Side-chain swaps in a nanobody against 3-isopropylmalate dehydratase

The target was 3-isopropylmalate dehydratase from Mucilaginibacter, possibly a single domain of it: MEIMDLYGKKIKIIDLQLAILQADDFRHYQLNGSDKAEYNRQQQAYWEDIYIKLMLLEQQQDNHETEKLD

The starting nanobody, numbered sequentially and not by an antibody scheme, was: QVQLQESGGGTVQPGGSLKLSCSAAPEYFKLLQLVGWFRQAPGQEREFVAGIRRIGDRTYYADSVKGRFTISRDNAMNAVYLQMNSVKAEDTAVYYCAASPIFTSPRDPEQYFYWGQGTQVTVSS

Co-folded model of the target and the binder:
């Protein structure tokens, strides 16, 4: 299974629950220093988008119905 | 930016050894779930060399380097190493460290999110 990032890069998800935990940890990372604000904002936006897409994919799996019509 | 810094490149004779290092800031390093080494020789595509998964320290190697190269992680030094033994002329390349904050396909360079600047390894004569 895969998601697409903000720039069209396909990211392969091997273990969805693990990827959620790892992205959640990483999305809070910030570089120290008053001159890093723009970098931190861009990285936060990128990894928050990844995290949201993983959570949406998890909701689809939590609504998993083996009898769902094709 | 995640500052991956490679070091340890240089010139080495065939059959010799060289150790490459890839480091990052401590708080960032602990969040890296996959670190890999790739290499690119002139006129060639970038190829996978080795990778290490944080969980369980599982390692991955290209067939061309199995038994000669060893990847390892040192959490105290916040670094990943590539020990290159029994080097050959075909090992001449720029070696890149790459990292992912989530575990993904270790052999696919497009699945890595952060890249170092590269360090030259030259196997001379």
């Amino acid at each position: 299974m895969e998601i697409m990032d903000l720039y069209g890069k396909k990211i392969k998800i091997i273990d969805l629950q693990l990827a959620i935990l790892q992205a959640d940890d990483f999305r809070h990372y910030q570089l120290n220093g008053s001159d890093k604000a723009e970098y931190n904002r861009q990285q936060q936006a990128y990894w928050e988008d990844i995290y949201i897409k993983l959570m949406l994919l998890e909701q689809q799996q939590d609504n998993h119905e083996t009898e769902k019509l094709d | 930016q995640v500052q991956l810094q490679e070091s340890g490149g240089g010139t080495v004779q065939p059959g010799g050894s060289l150790k490459l290092s890839c480091s990052a800031a401590p708080e960032y390093f602990k969040l890296l779930q996959l670190v890999g080494w790739f290499r690119q020789a002139p006129g060639q595509e970038r190829e996978f060399v080795a990778g290490i998964r944080r969980i369980g320290d599982r390692t991955y190697y290209a067939d061309s380097v199995k038994g000669r190269f060893t990847i390892s992680r040192d959490n105290a030094m916040n670094a990943v190493y590539l020990q290159m033994n029994s080097v050959k002329a075909e090992d001449t390349a720029v070696y890149y460290c790459a990292a992912s904050p989530i575990f993904t396909s270790p052999r696919d360079p497009e699945q890595y999110f952060y890249w170092g600047q590269g360090t030259q390894v030259t196997v001379s004569s």

All structures and binding outcomes described here came from a structure prediction model, and none was measured.

The first trial made the swaps Q33I in the binder's CDR1 loop and I102L in CDR3. Q33 had hydrogen-bonded to target Q22, while I102 lay against target Q22 and A23. Predicted affinity fell sharply. The model found no reliable pose, leaving no contacts to explain the loss.

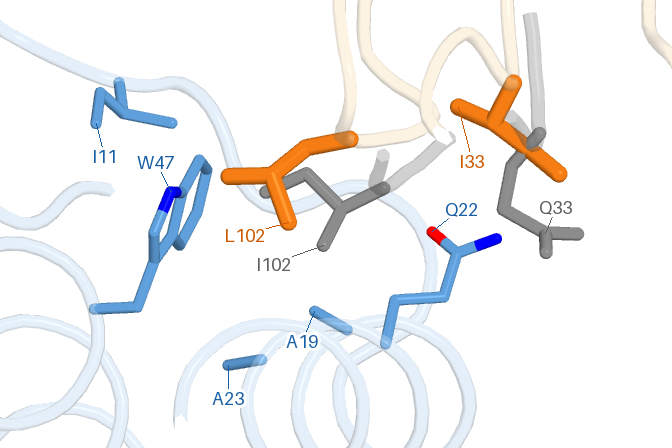
I102L and Q33I near target A19, Q22 and W47, with old side chains gray, new ones orange and target residues blue. Each close-up shows one of several predicted models, with close polar atoms joined by dashes; a bond that most other predictions lack is treated as absent in the text.

Trial 2 returned to the starting design with I102S and Y112E, the latter at a backbone hydrogen bond to target K9. This variant was far less likely to bind, by the model, and could not be placed confidently. Serine may have been too small and polar to replace isoleucine's packing.

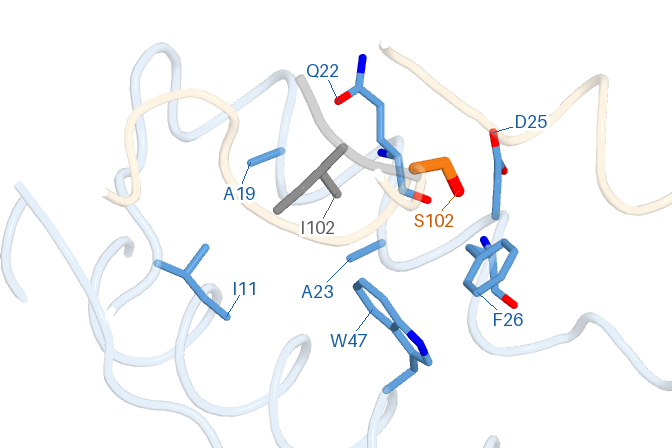
I102S overlaid on the earlier pose, near target Q22, A23 and W47.

Trial 3 combined Q33I and I102L with L31R and F103P. Binder L31 had rested on target F26 and Y29, while F103 touched target I14 and made a backbone hydrogen bond to Q22. The swaps were predicted to strengthen binding, and all four were carried forward in the running best.

R31 kept both aromatic contacts and added a salt bridge to target D25 and a backbone hydrogen bond to Q22. I33 met target L18 and Q22, and L102 settled among target I11, I13, A19 and W47. P103 formed a main-chain hydrogen bond with target I14 and lay against D15, L18 and A19. Elsewhere, binder R53 gained a salt bridge to target D15, though a few contacts disappeared. Since Q33I and I102L had fared badly as a pair, the gain apparently required R31, P103 or both. Proline's rigid ring may have shaped CDR3 so that leucine reached the hydrophobic patch.

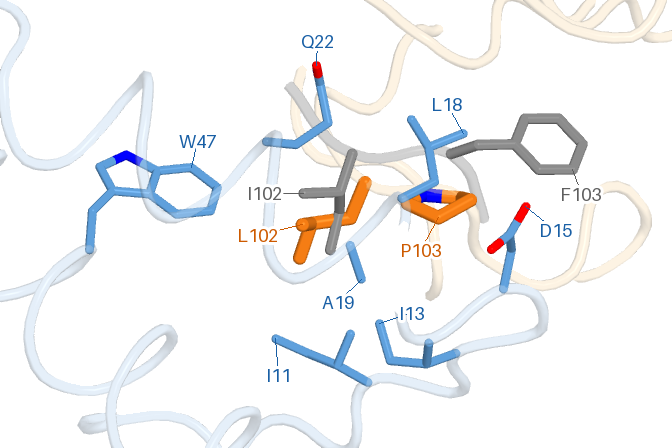
I102L and F103P near target I11, I13, L18, A19 and W47.

Trial 4 introduced R54Y and I55M in CDR2, with P103M and T104Q. R54 had grazed target Q22, I55 and P103 had touched target L18, and T104 target K12. Predicted binding weakened greatly, and no dependable pose emerged. Losing proline's constraint was one possible cause.

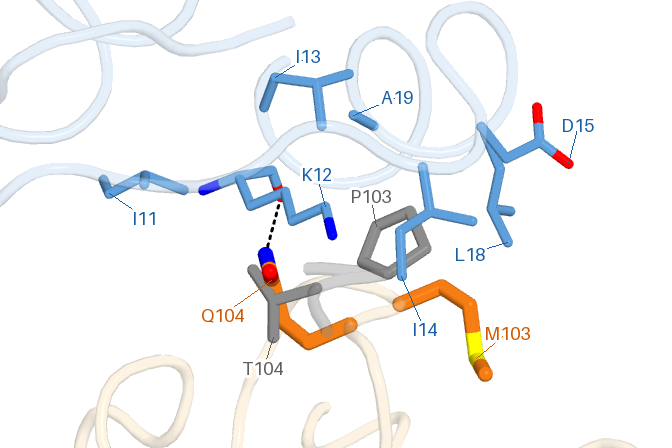
P103M and T104Q near target K12, I14 and L18.

Trial 5 made R31K at the bridge to target D25, L102V at the hydrophobic patch, T104G beside target K12, and Q111Y, where glutamine had hydrogen-bonded to the backbone of target K10 and K12. Predicted affinity dropped steeply. With the placement uncertain, shorter reach at 31 and 102 and lost hydrogen bonds were only candidate explanations.

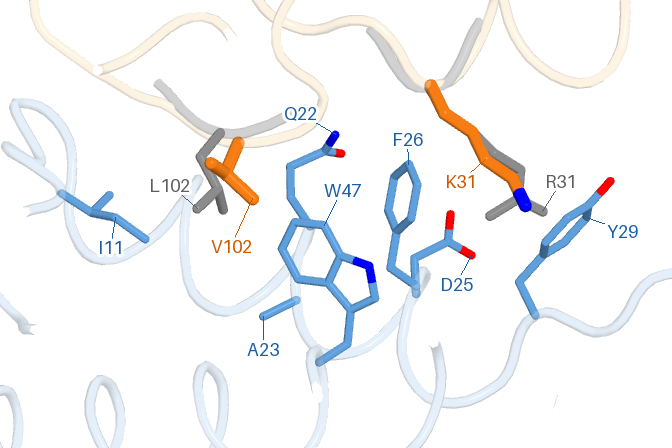
R31K and L102V overlaid on the earlier pose, near target I11, D25 and W47.

Trial 6 paired Y28L, at a CDR1 residue that had brushed the target's Y29 and L31, with L102D at the hydrophobic patch. The model judged binding much less likely and gave no trustworthy pose. Burying a charge among nonpolar side chains was probably costly.

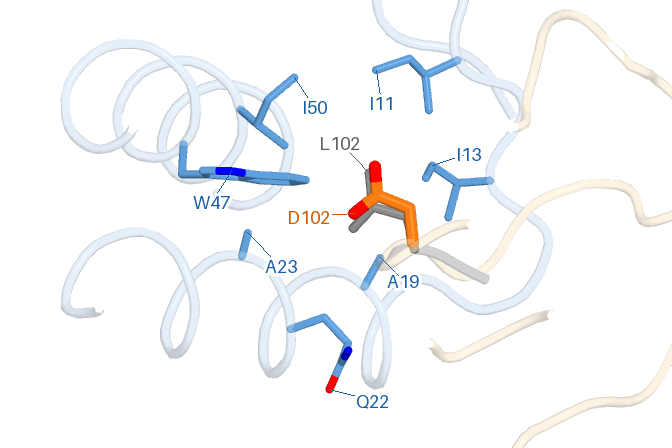
L102D overlaid on the earlier pose, near target I11, I13 and W47.

In trial 7, L102V and P103V replaced two neighbours that had both touched target A19. Binding was predicted to be far weaker, with no settled pose. Valine presumably lacked leucine's reach, proline's rigidity or both.

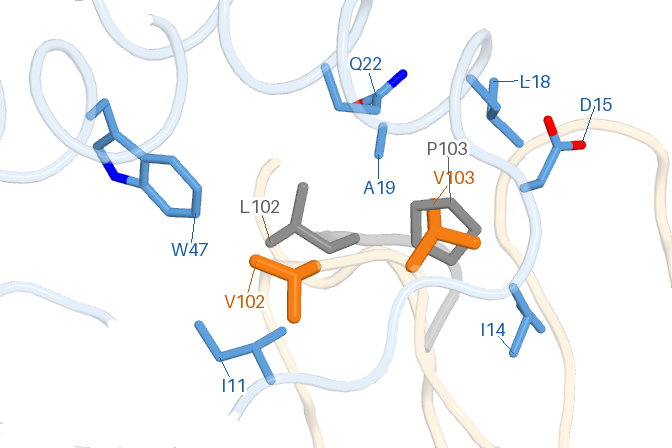
P103V and L102V near target I14, A19 and W47.

Trial 8 combined Y28W beside target Y29 and L102F in the patch with S105V and F113M. S105 had shared a main-chain hydrogen bond with target K12, and F113 had lain against target Y46 and W47. Predicted affinity decreased greatly. W28 met target F26 and Y29, and F102 reached target I50 but lost I13. V105 touched target K12 without the hydrogen bond, and M113 made only glancing contacts. Lost aromatic packing or a poorer fit in the patch may have outweighed the gains.

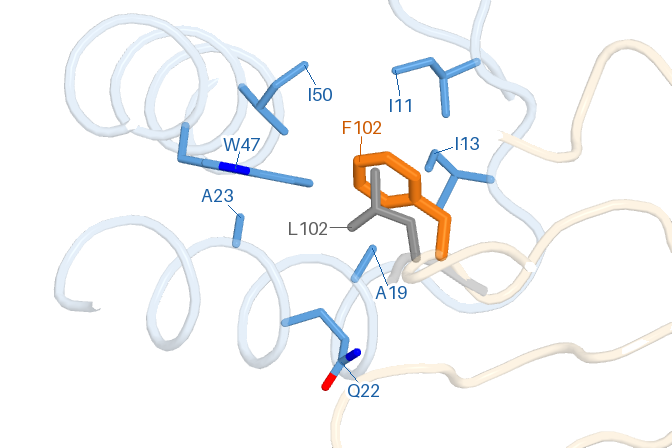
L102F near target I11, I13, W47 and I50.

Trial 9 made I55T, S100G, P103F and S105D. I55 had touched target L18, S100 had no steady partner, and P103 and S105 had bonded to the target backbone. The variant was much less likely to bind, by the model, which could not place it reliably. Adding glycine while removing proline may have loosened CDR3.

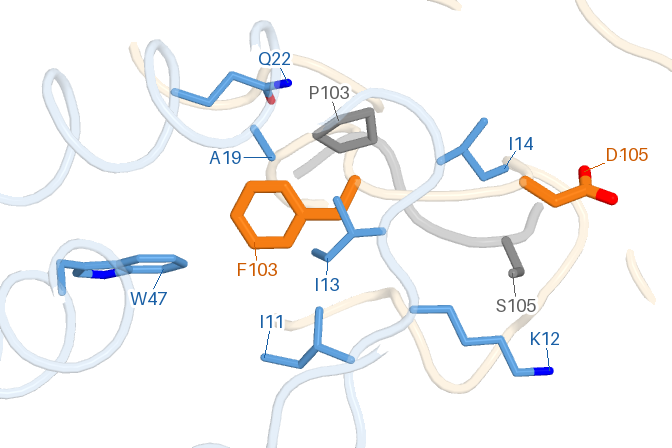
P103F and S105D near target K12, I14 and A19.

Trial 10 tested R31H at the bridge to target D25 and S105G at the backbone bond to target K12. The pair was predicted to weaken binding. H31 still touched target D25 and F26 but formed no salt bridge, G105 only grazed target K12, and binder D108 lost its bridge to that lysine. The missing charge pairs plausibly contributed.

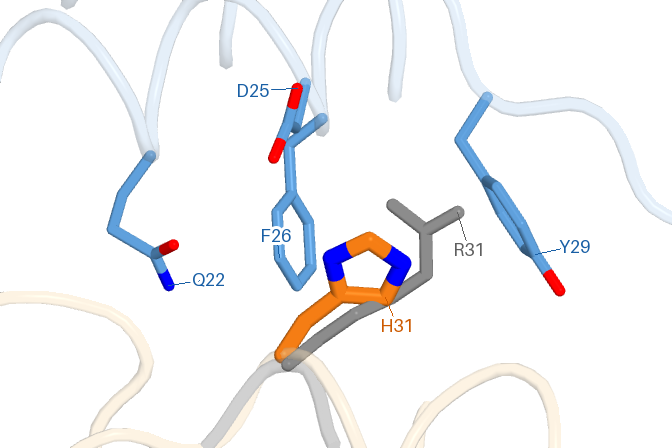
R31H near target Q22, D25, F26 and Y29.

Trial 11 exchanged two tyrosines through Y28F and Y114W. Y28 had only skimmed the target's Y29 and L31, and Y114 its F26 and W47. Predicted affinity increased, and both swaps joined the running best. F28 now rested on target Y29 and W114 on target F26, although T104's packing and S105's bond with target K12 were lost. Firmer aromatic contact likely helped, but neither swap was tested alone.

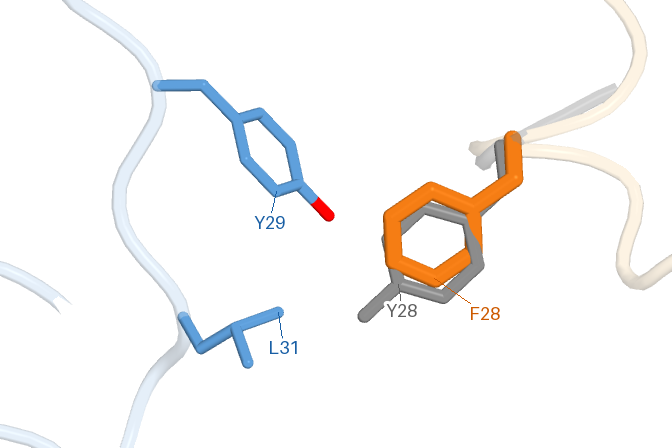
Y28F near target Y29 and L31.

Trial 12 made R31W, I33S, S105D and Y112E. R31 had bridged to target D25 and I33 had covered target L18 and Q22, while S105 and Y112 grazed target K12 and K9, respectively. Predicted binding became far weaker, without a credible pose. The loss of CDR1's charge pair and nonpolar packing was a possible reason.

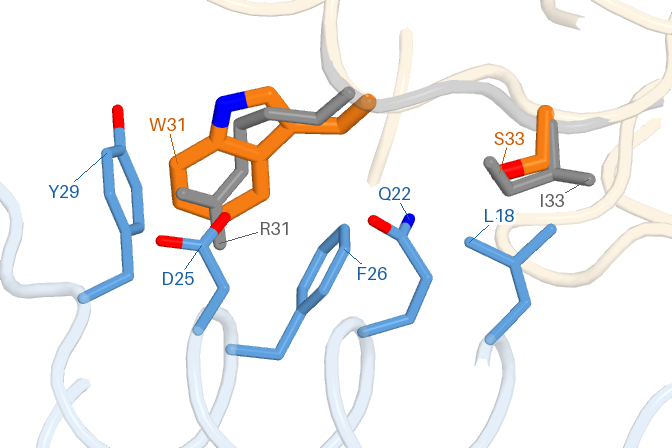
R31W and I33S overlaid on the earlier pose, near target L18, Q22 and D25.

Trial 13 combined L102D in the patch with T104V, where threonine had sat loosely along target residues 11 to 14. Predicted affinity fell heavily, and the pose was unresolved. As in trial 6, aspartate in nonpolar surroundings was the likelier cause.

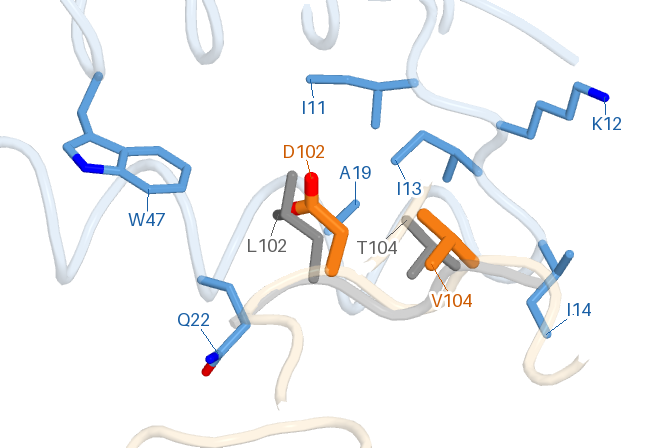
L102D and T104V overlaid on the earlier pose, near target I11, I13 and W47.

Trial 14 introduced R53S, L102K, P103F and W114Y, at residues that had engaged the target's D15, hydrophobic patch, I14 backbone and F26, respectively. The model rated binding far less likely and offered no firm placement. Positive charge may have suited the patch no better than negative, though the other swaps confounded this reading.

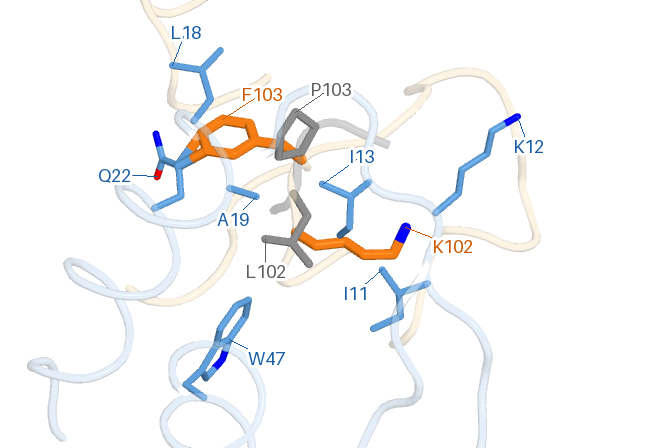
P103F and L102K near target I13, L18, A19 and W47.

Trial 15 made S105N and E110S. S105 had lightly touched target K12, and E110 had made a backbone hydrogen bond to target K9. Predicted affinity was essentially unchanged, and the running best was retained. N105 remained peripheral and S110 kept the bond, presumably because it did not depend on the binder's side chain.

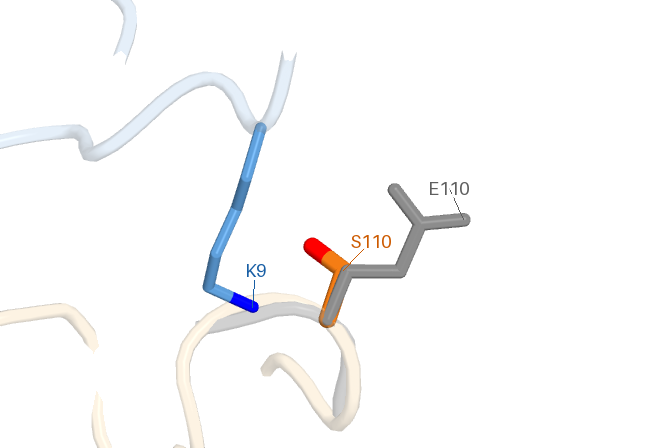
E110S near target K9.

Trial 16 tested P101H and T104H. P101 had lain against target F26 and W47 with a backbone hydrogen bond to Q22, whereas T104 made only light contacts. The swaps were predicted to weaken binding severely. No reliable pose remained, perhaps because histidine fitted poorly where the compact proline had sat.

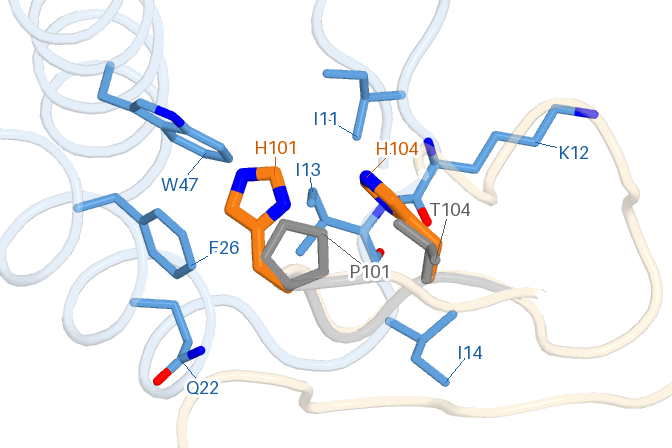
P101H and T104H overlaid on the earlier pose, near target K12, F26 and W47.

Trial 17 paired R31F, at the bridge to target D25, with T104V at the loosely contacting threonine. Predicted affinity decreased. F31 retained the contacts with target Q22, F26 and Y29 but not the salt bridge, while V104 sat much as threonine had. Together with trial 10, this suggested that arginine's charge pairing mattered beyond its packing.

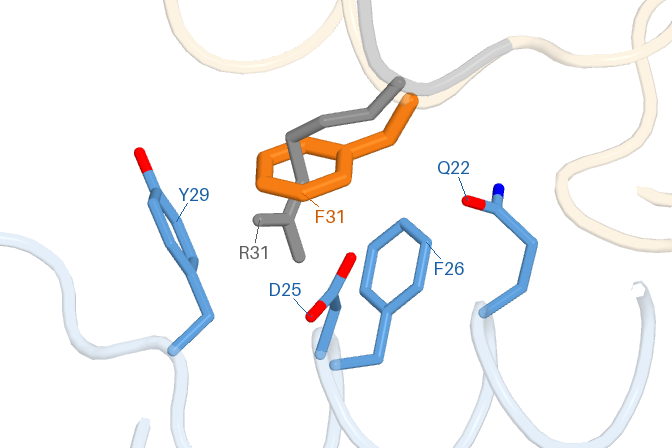
R31F near target Q22, D25, F26 and Y29.

The best design overall came from trial 11 and carried Y28F, L31R, Q33I, I102L, F103P and Y114W. It was predicted to bind far better than the starting design, with moderate confidence in the modelled interface.

Its sequence was: QVQLQESGGGTVQPGGSLKLSCSAAPEFFKRLILVGWFRQAPGQEREFVAGIRRIGDRTYYADSVKGRFTISRDNAMNAVYLQMNSVKAEDTAVYYCAASPLPTSPRDPEQYFWWGQGTQVTVSS

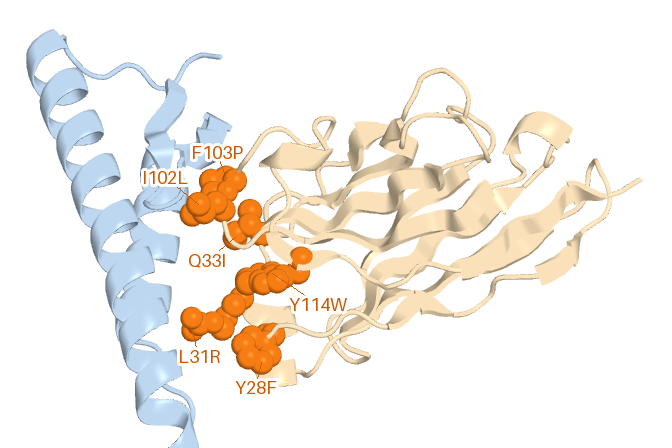
The final complex, with the target pale blue, the binder pale orange and side chains that differ from the start as orange spheres.

Against this target, the predictions favored a binder centred on P101, L102 and P103: a compact ring against target F26 and W47, leucine among target I11, I13, A19 and W47, and proline along the target's I14 backbone. Around this core they favored arginines at 31 and 53 facing target D25 and D15, aliphatic residues at 33 and 55 on target L18, and aromatics at 28, 113 and 114 against the target's aromatic rings. Binder D108 and Q111 supplied polar contacts to the target strand around K12, while positions 105 and 110 tolerated a pair of neutral polar swaps.

The predictions disfavored charge or a change of size at 102, removal of either proline, and replacement of R31. Because every trial changed several residues, these preferences remained inferences, and they depended on context: I33 and L102 were favored only alongside R31 and P103.